# Designing an antibody Fv against holo-[acyl-carrier-protein] synthase

The target is holo-[acyl-carrier-protein] synthase from Alphaproteobacteria: MNIIGTGIDIVDVKRIATILKKKNNFKKRIFSIHEIKQSKNKKKNYHFFAKRFAAKEAFSKALGVGISEGLNFNEIEVFNSSKGKPSIKIRGKSINVVKKVTKKKRIKIFLSLTDESKYAIAMVIIAML

The starting Fv, with its heavy (H:) and light (L:) chains each numbered sequentially, is: VH: QVQLQESGPGLVKPSETLSLTCSVSGASVSYDPMIWIRQPAGKGLEWIGRFSYISSSYYNPSLRSRVTMSVDTSKNQFSLKLTSVTAADTAVYYCARAEYGYPGGGGLDYWGQGTLVTVSS VL: DIQMTQSPATLSASVGDRVSITCRASQSIIDFLAWYQQKPGKAPKLLIYKASSLQSGVPSRFSGSGSGSEFTLTISSLQPDDFAIYYCQQYFSDYRTFGQGTKVEIK

Predicted structure:
């Protein structure tokens, strides 16, 4: 198993909260339908969204494709496995970008999330299988 | 519907600070990455930097030590400061917007009209 | 840095001609390339993104091709409105770079 990229991102939760409070299309542009559904049980949990935004940024950095551009963030989905461990699933047209960068090799994506009162952090490791 | 407009002094003295403001409508400086680009007369385009209010920002390494970018979210304005200017900083300065995510990713789909800044005594 | 080299620097052509501009990257950028048109006194206008995708509102006589490190912008039948300077830009890396430009002028 060879590591092909790593990425880390830190997000100011207050700045995410400010954007999410306003009427705009940011939420739908950045978060998948499934991620938005998951947030309903957390009622305006800005740390939930900040961690997922950080995860998408960290994934983009690990892949090496110019920060946040060329990938559709609502297609980089954070989900929990059966054990509750966070993971990333790529959907839609963004699959093609990932395949081009990884030369169609099978990959495994590792995700770690953490947060504190002011910040959310995500780390991503991409390995070739 | 997205409109960008640069403003600021057209003349700056050597060794002083160049300050420009980009007024934005139809897009948000809070979540769209904002870019400054410049073009000296008769020359090509030079990318200055990309600012993100909520995530990582990145700057041209040759200019990084002299560049500060910031936003005023209440006025929806995006600003550039370039310190210690010389005649080599004389150029037309453009602001531009990159939309987060897909579509339009990678391409700069909206530009301001540009503003000429001359560095001279 | 990823260096972007355009050729030719200047291209003289007549209305109706098919013209091509080449852009080479110093390393593979896959398909993360944009093409811009700039007329005198105006800001650049996005024509092509992802090497071959036509931006909304751009005439179909413009097309882009290539991948990896070599890319081509083609104008199938040059029109009077197409005399301008054309720039390529890579967006594969965080530090974006432009080609030096190609001037398309009337013969």
């Amino acid at each position: 198993m060879n590591i092909i990229g790593t990425g880390i991102d830190i997000v100011d939760v207050k700045r995410i909260a400010t954007i999410l409070k306003k009427k705009n299309n940011f939420k739908k542009r950045i978060f998948s339908i499934h991620e938005i559904k998951q947030s309903k049980n957390k009622k305006k949990n800005y740390h939930f969204f900040a961690k997922r935004f950080a995860a998408k940024e960290a994934f983009s950095k690990a892949l090496g494709v110019g920060i946040s551009e060329g990938l559709n963030f609502n297609e980089i989905e954070v989900f929990n496995s059966s054990k509750g461990k966070p993971s990333i699933k790529i959907r839609g047209k963004s699959i093609n970008v990932v395949k081009k960068v990884t030369k169609k090799k099978r990959i495994k994506i590792f995700l770690s999330l953490t947060d504190e009162s002011k910040y959310a952090i995500a780390m991503v490791i991409i390995a070739m299988l | 519907q997205v409109q960008l407009q640069e403003s600021g002094p057209g003349l700056v003295k050597p060794s002083e600070t160049l300050s420009l403001t980009c007024s934005v409508s139809g897009a948000s400086v809070s979540y769209d990455p904002m870019i400054w680009i410049r073009q000296p007369a008769g020359k090509g385009l030079e990318w200055i930097g990309r600012f993100s209010y909520i995530s990582s920002s990145y700057y041209n390494p040759s200019l990084r030590s002299r560049v500060t970018m910031s936003v005023d979210t209440s006025k929806n304005q995006f600003s550039l400061k370039l310190t210690s200017v010389t005649a080599a900083d004389t150029a037309v300065y453009y602001c531009a917007r990159a939309e987060y995510g897909y579509p339009g990713g990678g391409g700069l789909d909206y530009w301001g009209q540009g503003t000429l800044v001359t560095v001279s005594s | 840095d990823i260096q972007m080299t355009q050729s030719p620097a200047t291209l003289s052509a007549s209305v109706g001609d098919r013209v091509s501009i080449t852009c080479r990257a110093s390393q593979s950028i896959i398909d993360f390339l944009a093409w811009y048109q700039q007329k005198p006194g105006k800001a650049p206008k996005l024509l092509i993104y992802k090497a071959s995708s036509l931006q909304s509102g751009v005439p179909s006589r413009f097309s882009g091709s290539g991948s990896g490190s070599e890319f081509t912008l083609t104008i199938s039948s040059l029109q009077p409105d197409d005399f301008a300077i054309y720039y390529c830009q890579q967006y594969f890396s965080d530090y974006r770079t432009f080609g030096q430009g190609t001037k398309v002028e009337i013969k």

All structures and binding outcomes here are computational estimates, and none has been measured.

## Trial 1: H:G105R

What happens when H:G105R puts an arginine in place of a CDR-H3 glycine? The swap comes out ahead in the prediction and becomes the template, the design that later swaps build on.

Like the glycine, H:Arg105 only grazes the target's loop residues Glu69 and Gly70. Elsewhere, H:Tyr58 gains a hydrogen bond to target Lys61, and H:Tyr100 loses its packing against target Ser68. A positive charge near Glu69 may help, as may a less flexible backbone, but the contacts do not settle it.

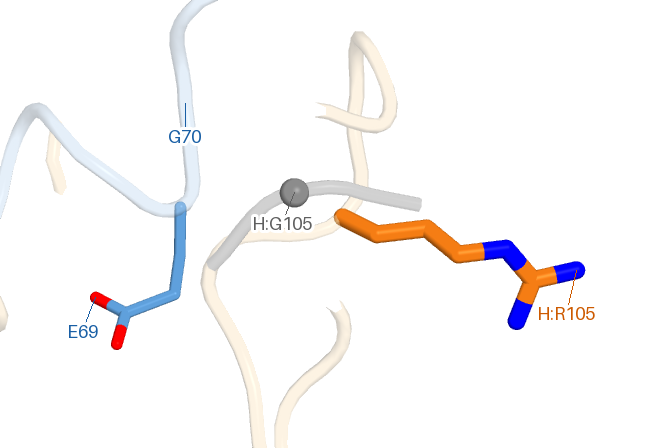
H:G105R beside target Glu69 and Gly70, with the old side chain in gray, the new one in orange and target residues in blue. Each close-up shows one of several predicted models, with close polar atoms joined by dashes; only those that persist from model to model count as bonds in the text.

## Trial 2: H:S30L + L:S93D

Does it help to replace serines in CDR-H1 and CDR-L3 through H:S30L + L:S93D? The predicted effect is negative, so the template stays.

H:Leu30 keeps the serine's contact with target Ile19 and adds Lys22, while L:Asp93 remains at the fringe of target Gly66. H:Tyr58 trades its bond to target Lys61 for packing against Ile67, which L:Phe32 leaves. Neither swap can be blamed separately.

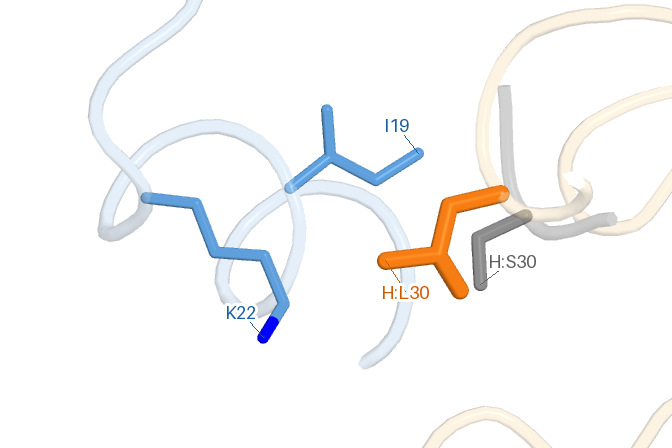
H:S30L with target Ile19 and Lys22.

## Trial 3: H:S56K

How does a long, positive side chain fare in CDR-H2 with H:S56K? It is strongly disfavored by the calculation.

H:Ser56 hydrogen-bonds to the target's Asp9 and Lys61. The lysine loses both bonds and merely brushes Lys61. This spot probably suits a small hydroxyl better than a long side chain carrying the same charge as Lys61.

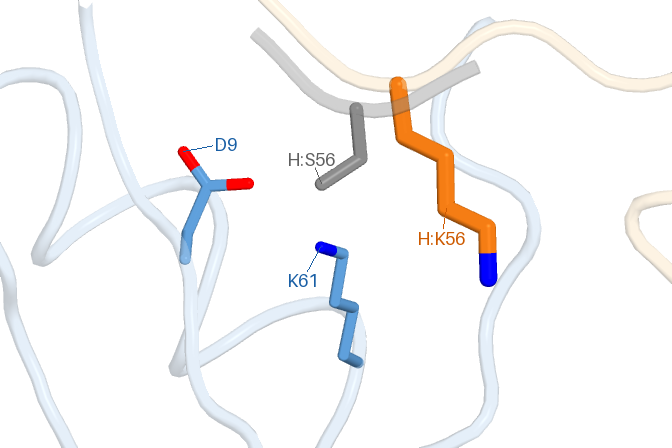
H:S56K with target Asp9 and Lys61.

## Trial 4: H:G106S + L:S93H

What if H:G106S + L:S93H enlarges a residue in each CDR3? The pair underperforms the template in silico.

H:Ser106 rests against target Glu69, which the glycine hardly reaches, and the faint contact at L:93 moves from target Gly66 to Gly64. These small changes leave the decline unexplained.

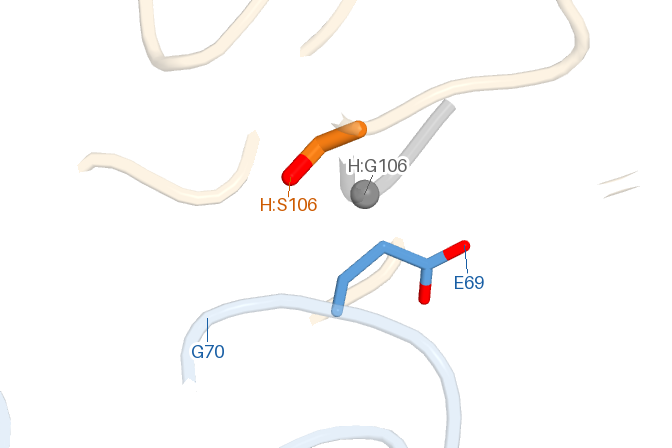
H:G106S with target Glu69 and Gly70.

## Trial 5: H:S30T + L:Y91L

What comes of H:S30T + L:Y91L, which adds a methyl in CDR-H1 and removes a ring in CDR-L3? It falls far behind in the prediction.

In the template, H:Ser30 lies against target Ile19, and L:Tyr91 skims target Gly66 and Ile67. The variant cannot be placed reliably on the target, so its contacts are unknown. The tyrosine might support the binder's own loops, though either swap could be responsible.

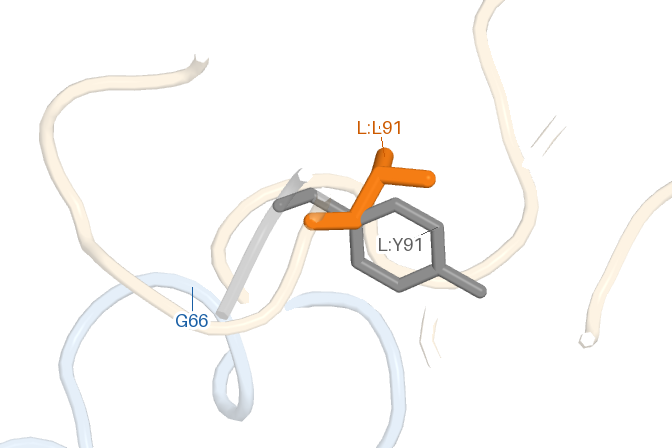
L:Y91L near target Gly66, with the variant overlaid on the template's pose.

## Trial 6: H:R50K + L:Y91L

How does the same leucine do alongside a charge-preserving CDR-H2 swap, in H:R50K + L:Y91L? The predicted effect is strongly negative.

H:Arg50 forms a salt bridge with target Glu69, whereas neither H:Lys50 nor L:Leu91 holds a consistent target contact. Lysine may lack the reach and geometry of arginine's guanidinium group. However, both variants containing L:Y91L fare badly, so the lost bridge need not be the whole cause.

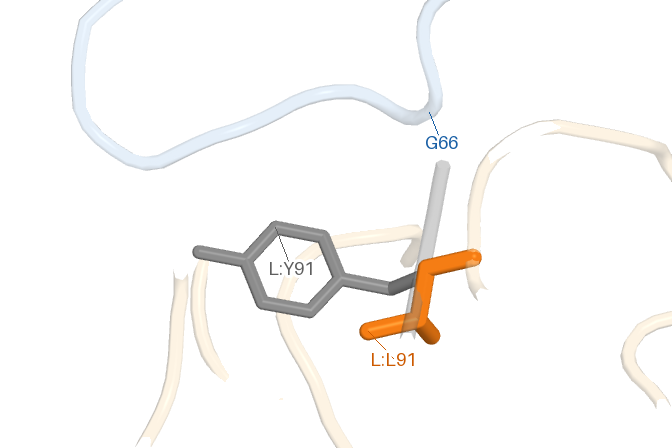
L:Y91L with target Gly66.

## Trial 7: H:R105A

What does trimming the CDR-H3 arginine with H:R105A do? The alanine comes out behind in the prediction, and the arginine stays.

The marginal contact with target Glu69 remains, while the one with Gly70 disappears. Since arginine beats both glycine and alanine, its length or charge probably matters more than simply replacing a flexible glycine.

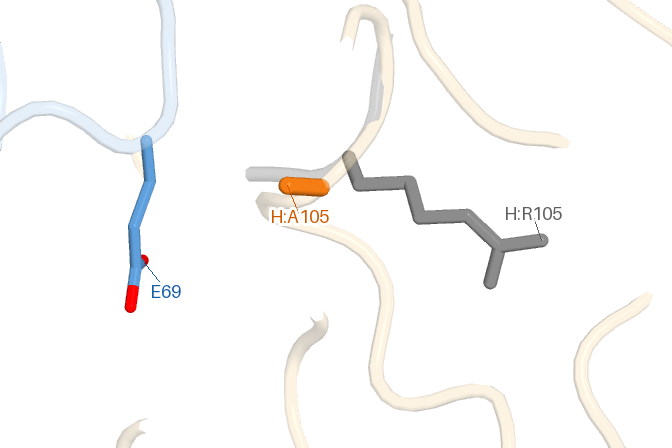
H:R105A with target Glu69.

## Trial 8: L:I30L + L:R96Y

Can the light chain gain from L:I30L + L:R96Y, in CDR-L1 and CDR-L3? The calculation disfavors the pair by a wide margin.

L:Ile30 sits against target Lys100 and Val101 in the template, and L:Arg96 makes a salt bridge to target Glu69. No dependable arrangement emerges for the variant. Removing a charged partner of Glu69 is a plausible cause, but this trial does not isolate it.

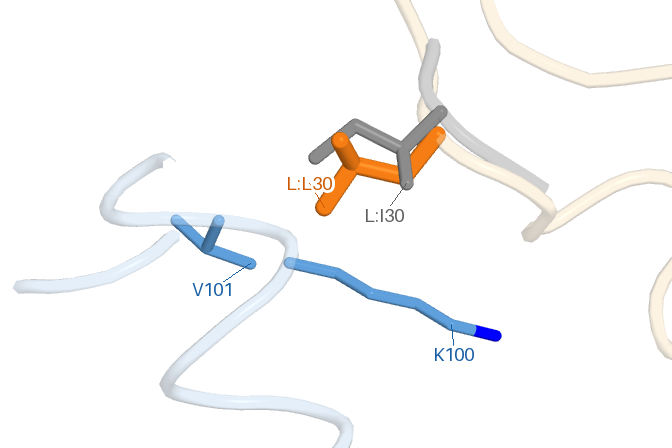
L:I30L near target Lys100 and Val101, with the variant overlaid on the template's pose.

## Trial 9: H:G101D

How does CDR-H3 respond when H:G101D introduces an acid? The design underperforms badly in silico.

H:Gly101 lightly touches target Leu71, Asn72 and Phe73. The aspartate presses against target Ile67 and Phe73, and the binder shifts, losing the backbone hydrogen bond from H:Tyr100 to target Arg29 along with contacts to Ile19 and Val101. A carboxylate probably fits poorly among these hydrophobic side chains, and space may be tight.

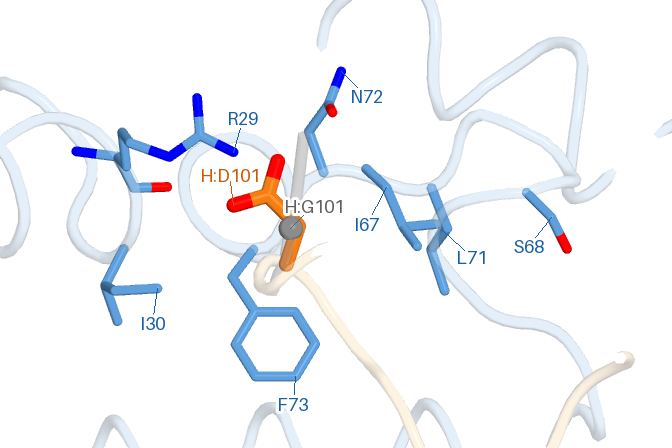
H:G101D among target Arg29, Ile30, Ile67, Ser68, Leu71, Asn72 and Phe73.

## Trial 10: H:Y53R

Is a charge preferable to a ring in CDR-H2, as in H:Y53R? Here the predicted effect is negative.

Both residues lie along target Arg15 and make a backbone hydrogen bond to it, but the arginine brings like charges together. Repulsion is a likely cost. Nearby, H:Ile54, H:Ser56 and H:Tyr58 lose their contacts with target Ile16, Asp9 and Lys61, respectively.

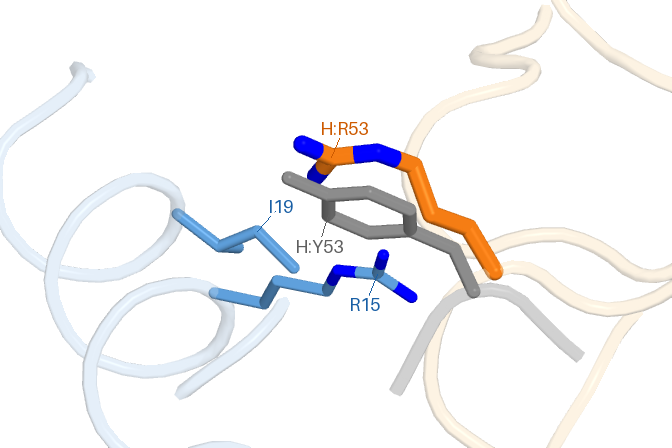
H:Y53R with target Arg15 and Ile19.

## Trial 11: H:S55R

What about an arginine two positions along, with H:S55R? It comes out far behind in the prediction.

H:Ser55 nestles against target Phe53. The arginine keeps that contact and adds a salt bridge to target Glu57 and a hydrogen bond to Ser68, while H:Tyr58 loses its bond to target Lys61. The contacts alone do not explain so large a drop. Accommodating a bulky, charged group may cost more than the new bonds return.

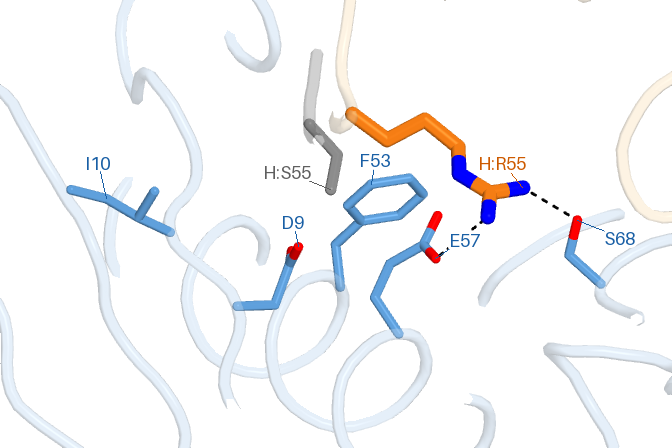
H:S55R with target Asp9, Ile10, Phe53, Glu57 and Ser68.

## Trial 12: H:R50S + H:E99Y

What follows when H:R50S + H:E99Y neutralizes charges in CDR-H2 and CDR-H3? The combination is heavily disfavored by the calculation.

The template's H:Arg50 pairs with target Glu69, and its H:Glu99 with target Arg29. Neither replacement can form a salt bridge, and the variant's position on the target is uncertain. These charge pairs may anchor the binder, though their separate contributions are unknown.

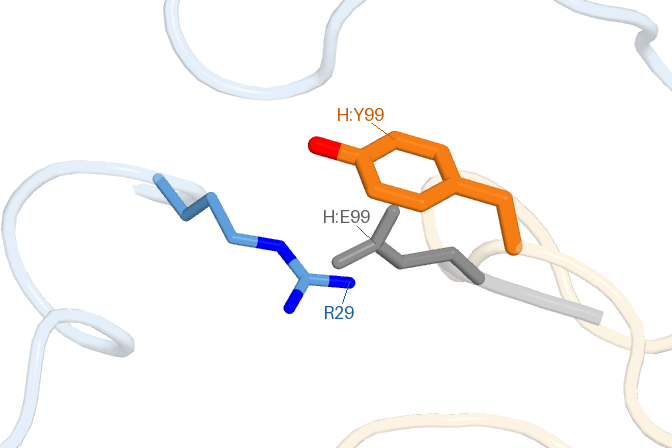
H:E99Y with target Arg29.

## Trial 13: H:Y100F + L:S93I

Do less polar CDR3 loops help, with H:Y100F + L:S93I? The pair outperforms the template in silico, and both swaps are carried forward.

H:Phe100 gives up the tyrosine's hydrogen bond and packing with target Glu57. It keeps the backbone bond to target Arg29 and stays against Ile30, Phe53 and Phe73, a hydrophobic patch that may suit a plain ring. H:Tyr102 gains a backbone-to-backbone bond with target Arg29 and contacts with Asn72 and Asn74.

L:Ile93 has no persistent target contact, where the serine grazed Gly66, but it could act indirectly, so the credit belongs to the pair. The bond from H:Tyr58 to target Lys61 and the contact of L:Phe32 with target Ile67 both vanish, suggesting that neither is essential.

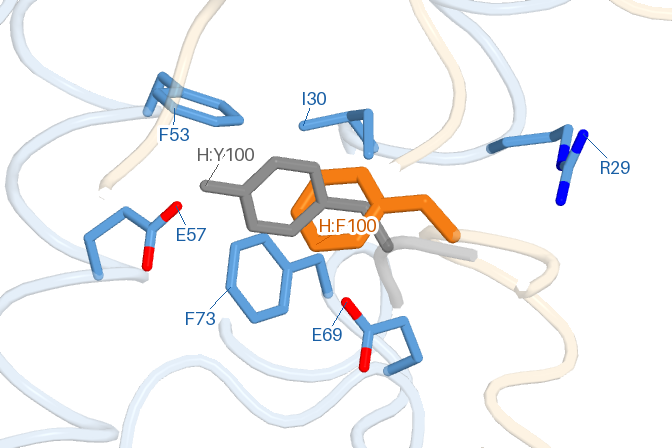
H:Y100F with target Arg29, Ile30, Phe53, Glu57, Glu69 and Phe73.

## Trial 14: H:Y102E

Would an acid serve in place of another CDR-H3 tyrosine, through H:Y102E? The predicted effect is large and negative.

H:Tyr102 spreads across target Arg29, Asn72, Asn74 and Glu75. The glutamate loses that packing and the backbone bond to Arg29, only skirting Arg29, Ser68 and Asn72. No salt bridge forms, so the ring's broad surface seems worth more than a charge opposite to Arg29.

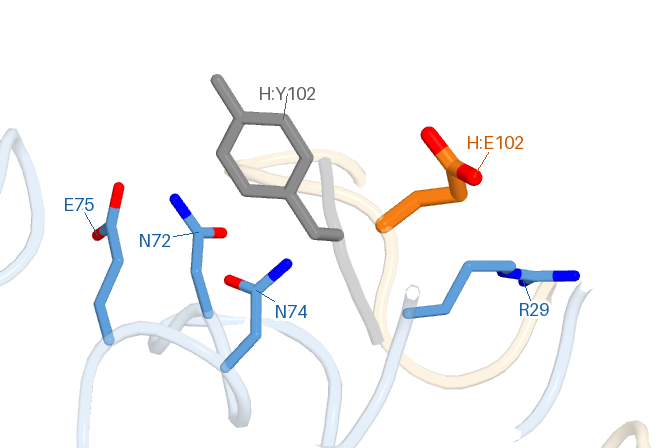
H:Y102E with target Arg29, Asn72, Asn74 and Glu75.

## Trial 15: H:Y102E + L:I30L

Does adding a CDR-L1 swap, in H:Y102E + L:I30L, change the picture? This design also lands far behind the template in the prediction.

L:Leu30 meets target Lys100 just as the isoleucine does. H:Glu102 again loses the tyrosine's packing and backbone bond, and H:Gly104 loses its backbone bond to target Asn72. Given its effect alone, H:Y102E is probably the main cause.

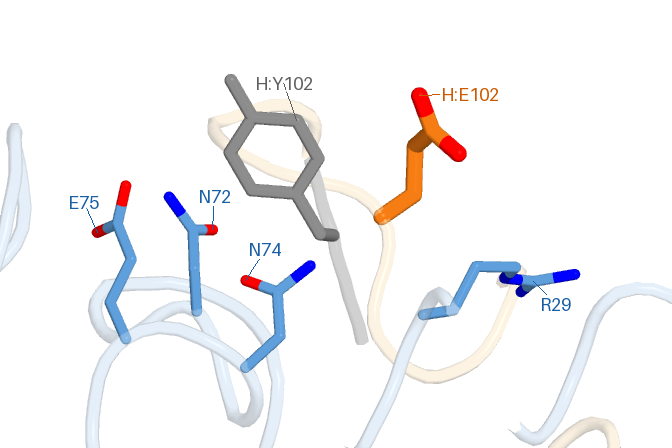
H:Y102E in the paired variant, with target Arg29, Asn72, Asn74 and Glu75.

## The final design and what the target wants

The best design carries H:Y100F + H:G105R + L:S93I and comes out far ahead of the start in the prediction, with a confidently modelled interface: VH: QVQLQESGPGLVKPSETLSLTCSVSGASVSYDPMIWIRQPAGKGLEWIGRFSYISSSYYNPSLRSRVTMSVDTSKNQFSLKLTSVTAADTAVYYCARAEFGYPGRGGLDYWGQGTLVTVSS VL: DIQMTQSPATLSASVGDRVSITCRASQSIIDFLAWYQQKPGKAPKLLIYKASSLQSGVPSRFSGSGSGSEFTLTISSLQPDDFAIYYCQQYFIDYRTFGQGTKVEIK

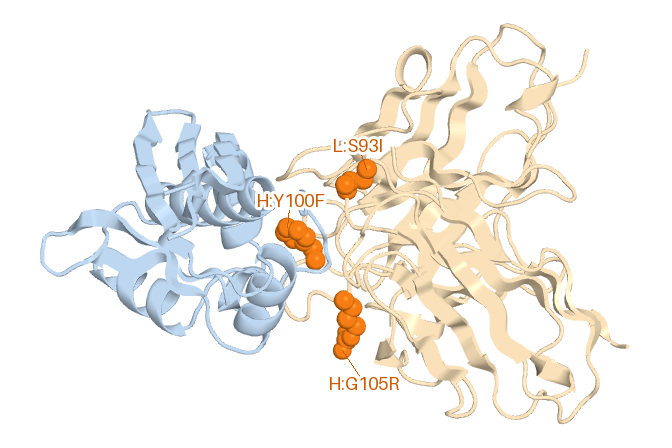
The whole final complex, with the target in pale blue, the binder in pale orange and side chains that differ from the start as orange spheres.

In CDR-H3, the predictions favor aromatic rings at H:100, against the target's Ile30, Phe53 and Phe73, and at H:102, across its Arg29, Asn72, Asn74 and Glu75. The preference for H:Phe100 is seen only together with L:Ile93. Arginine is preferred at H:105, which in the final model makes a backbone-to-backbone hydrogen bond with target Glu69.

The favored design also matches the target's charges. H:Arg50 and L:Arg96 pair with Glu69, L:Asp31 with Lys100, and H:Asp32 with Arg29, which H:Glu99 partners in earlier models. Hydrophobic packing comes from H:Ile54, against target Ile16, Ile19, Phe26 and Phe53, and from L:Phe32, against target Val65 and Gly70, although neither position is tested by a swap.

The calculations favor keeping serine at H:55 and H:56 and glycine at H:101 over the larger, charged residues tried there. They argue against a positive charge beside target Arg15, an acid at H:102, and the combinations that remove L:Tyr91 or a salt bridge to target Glu69.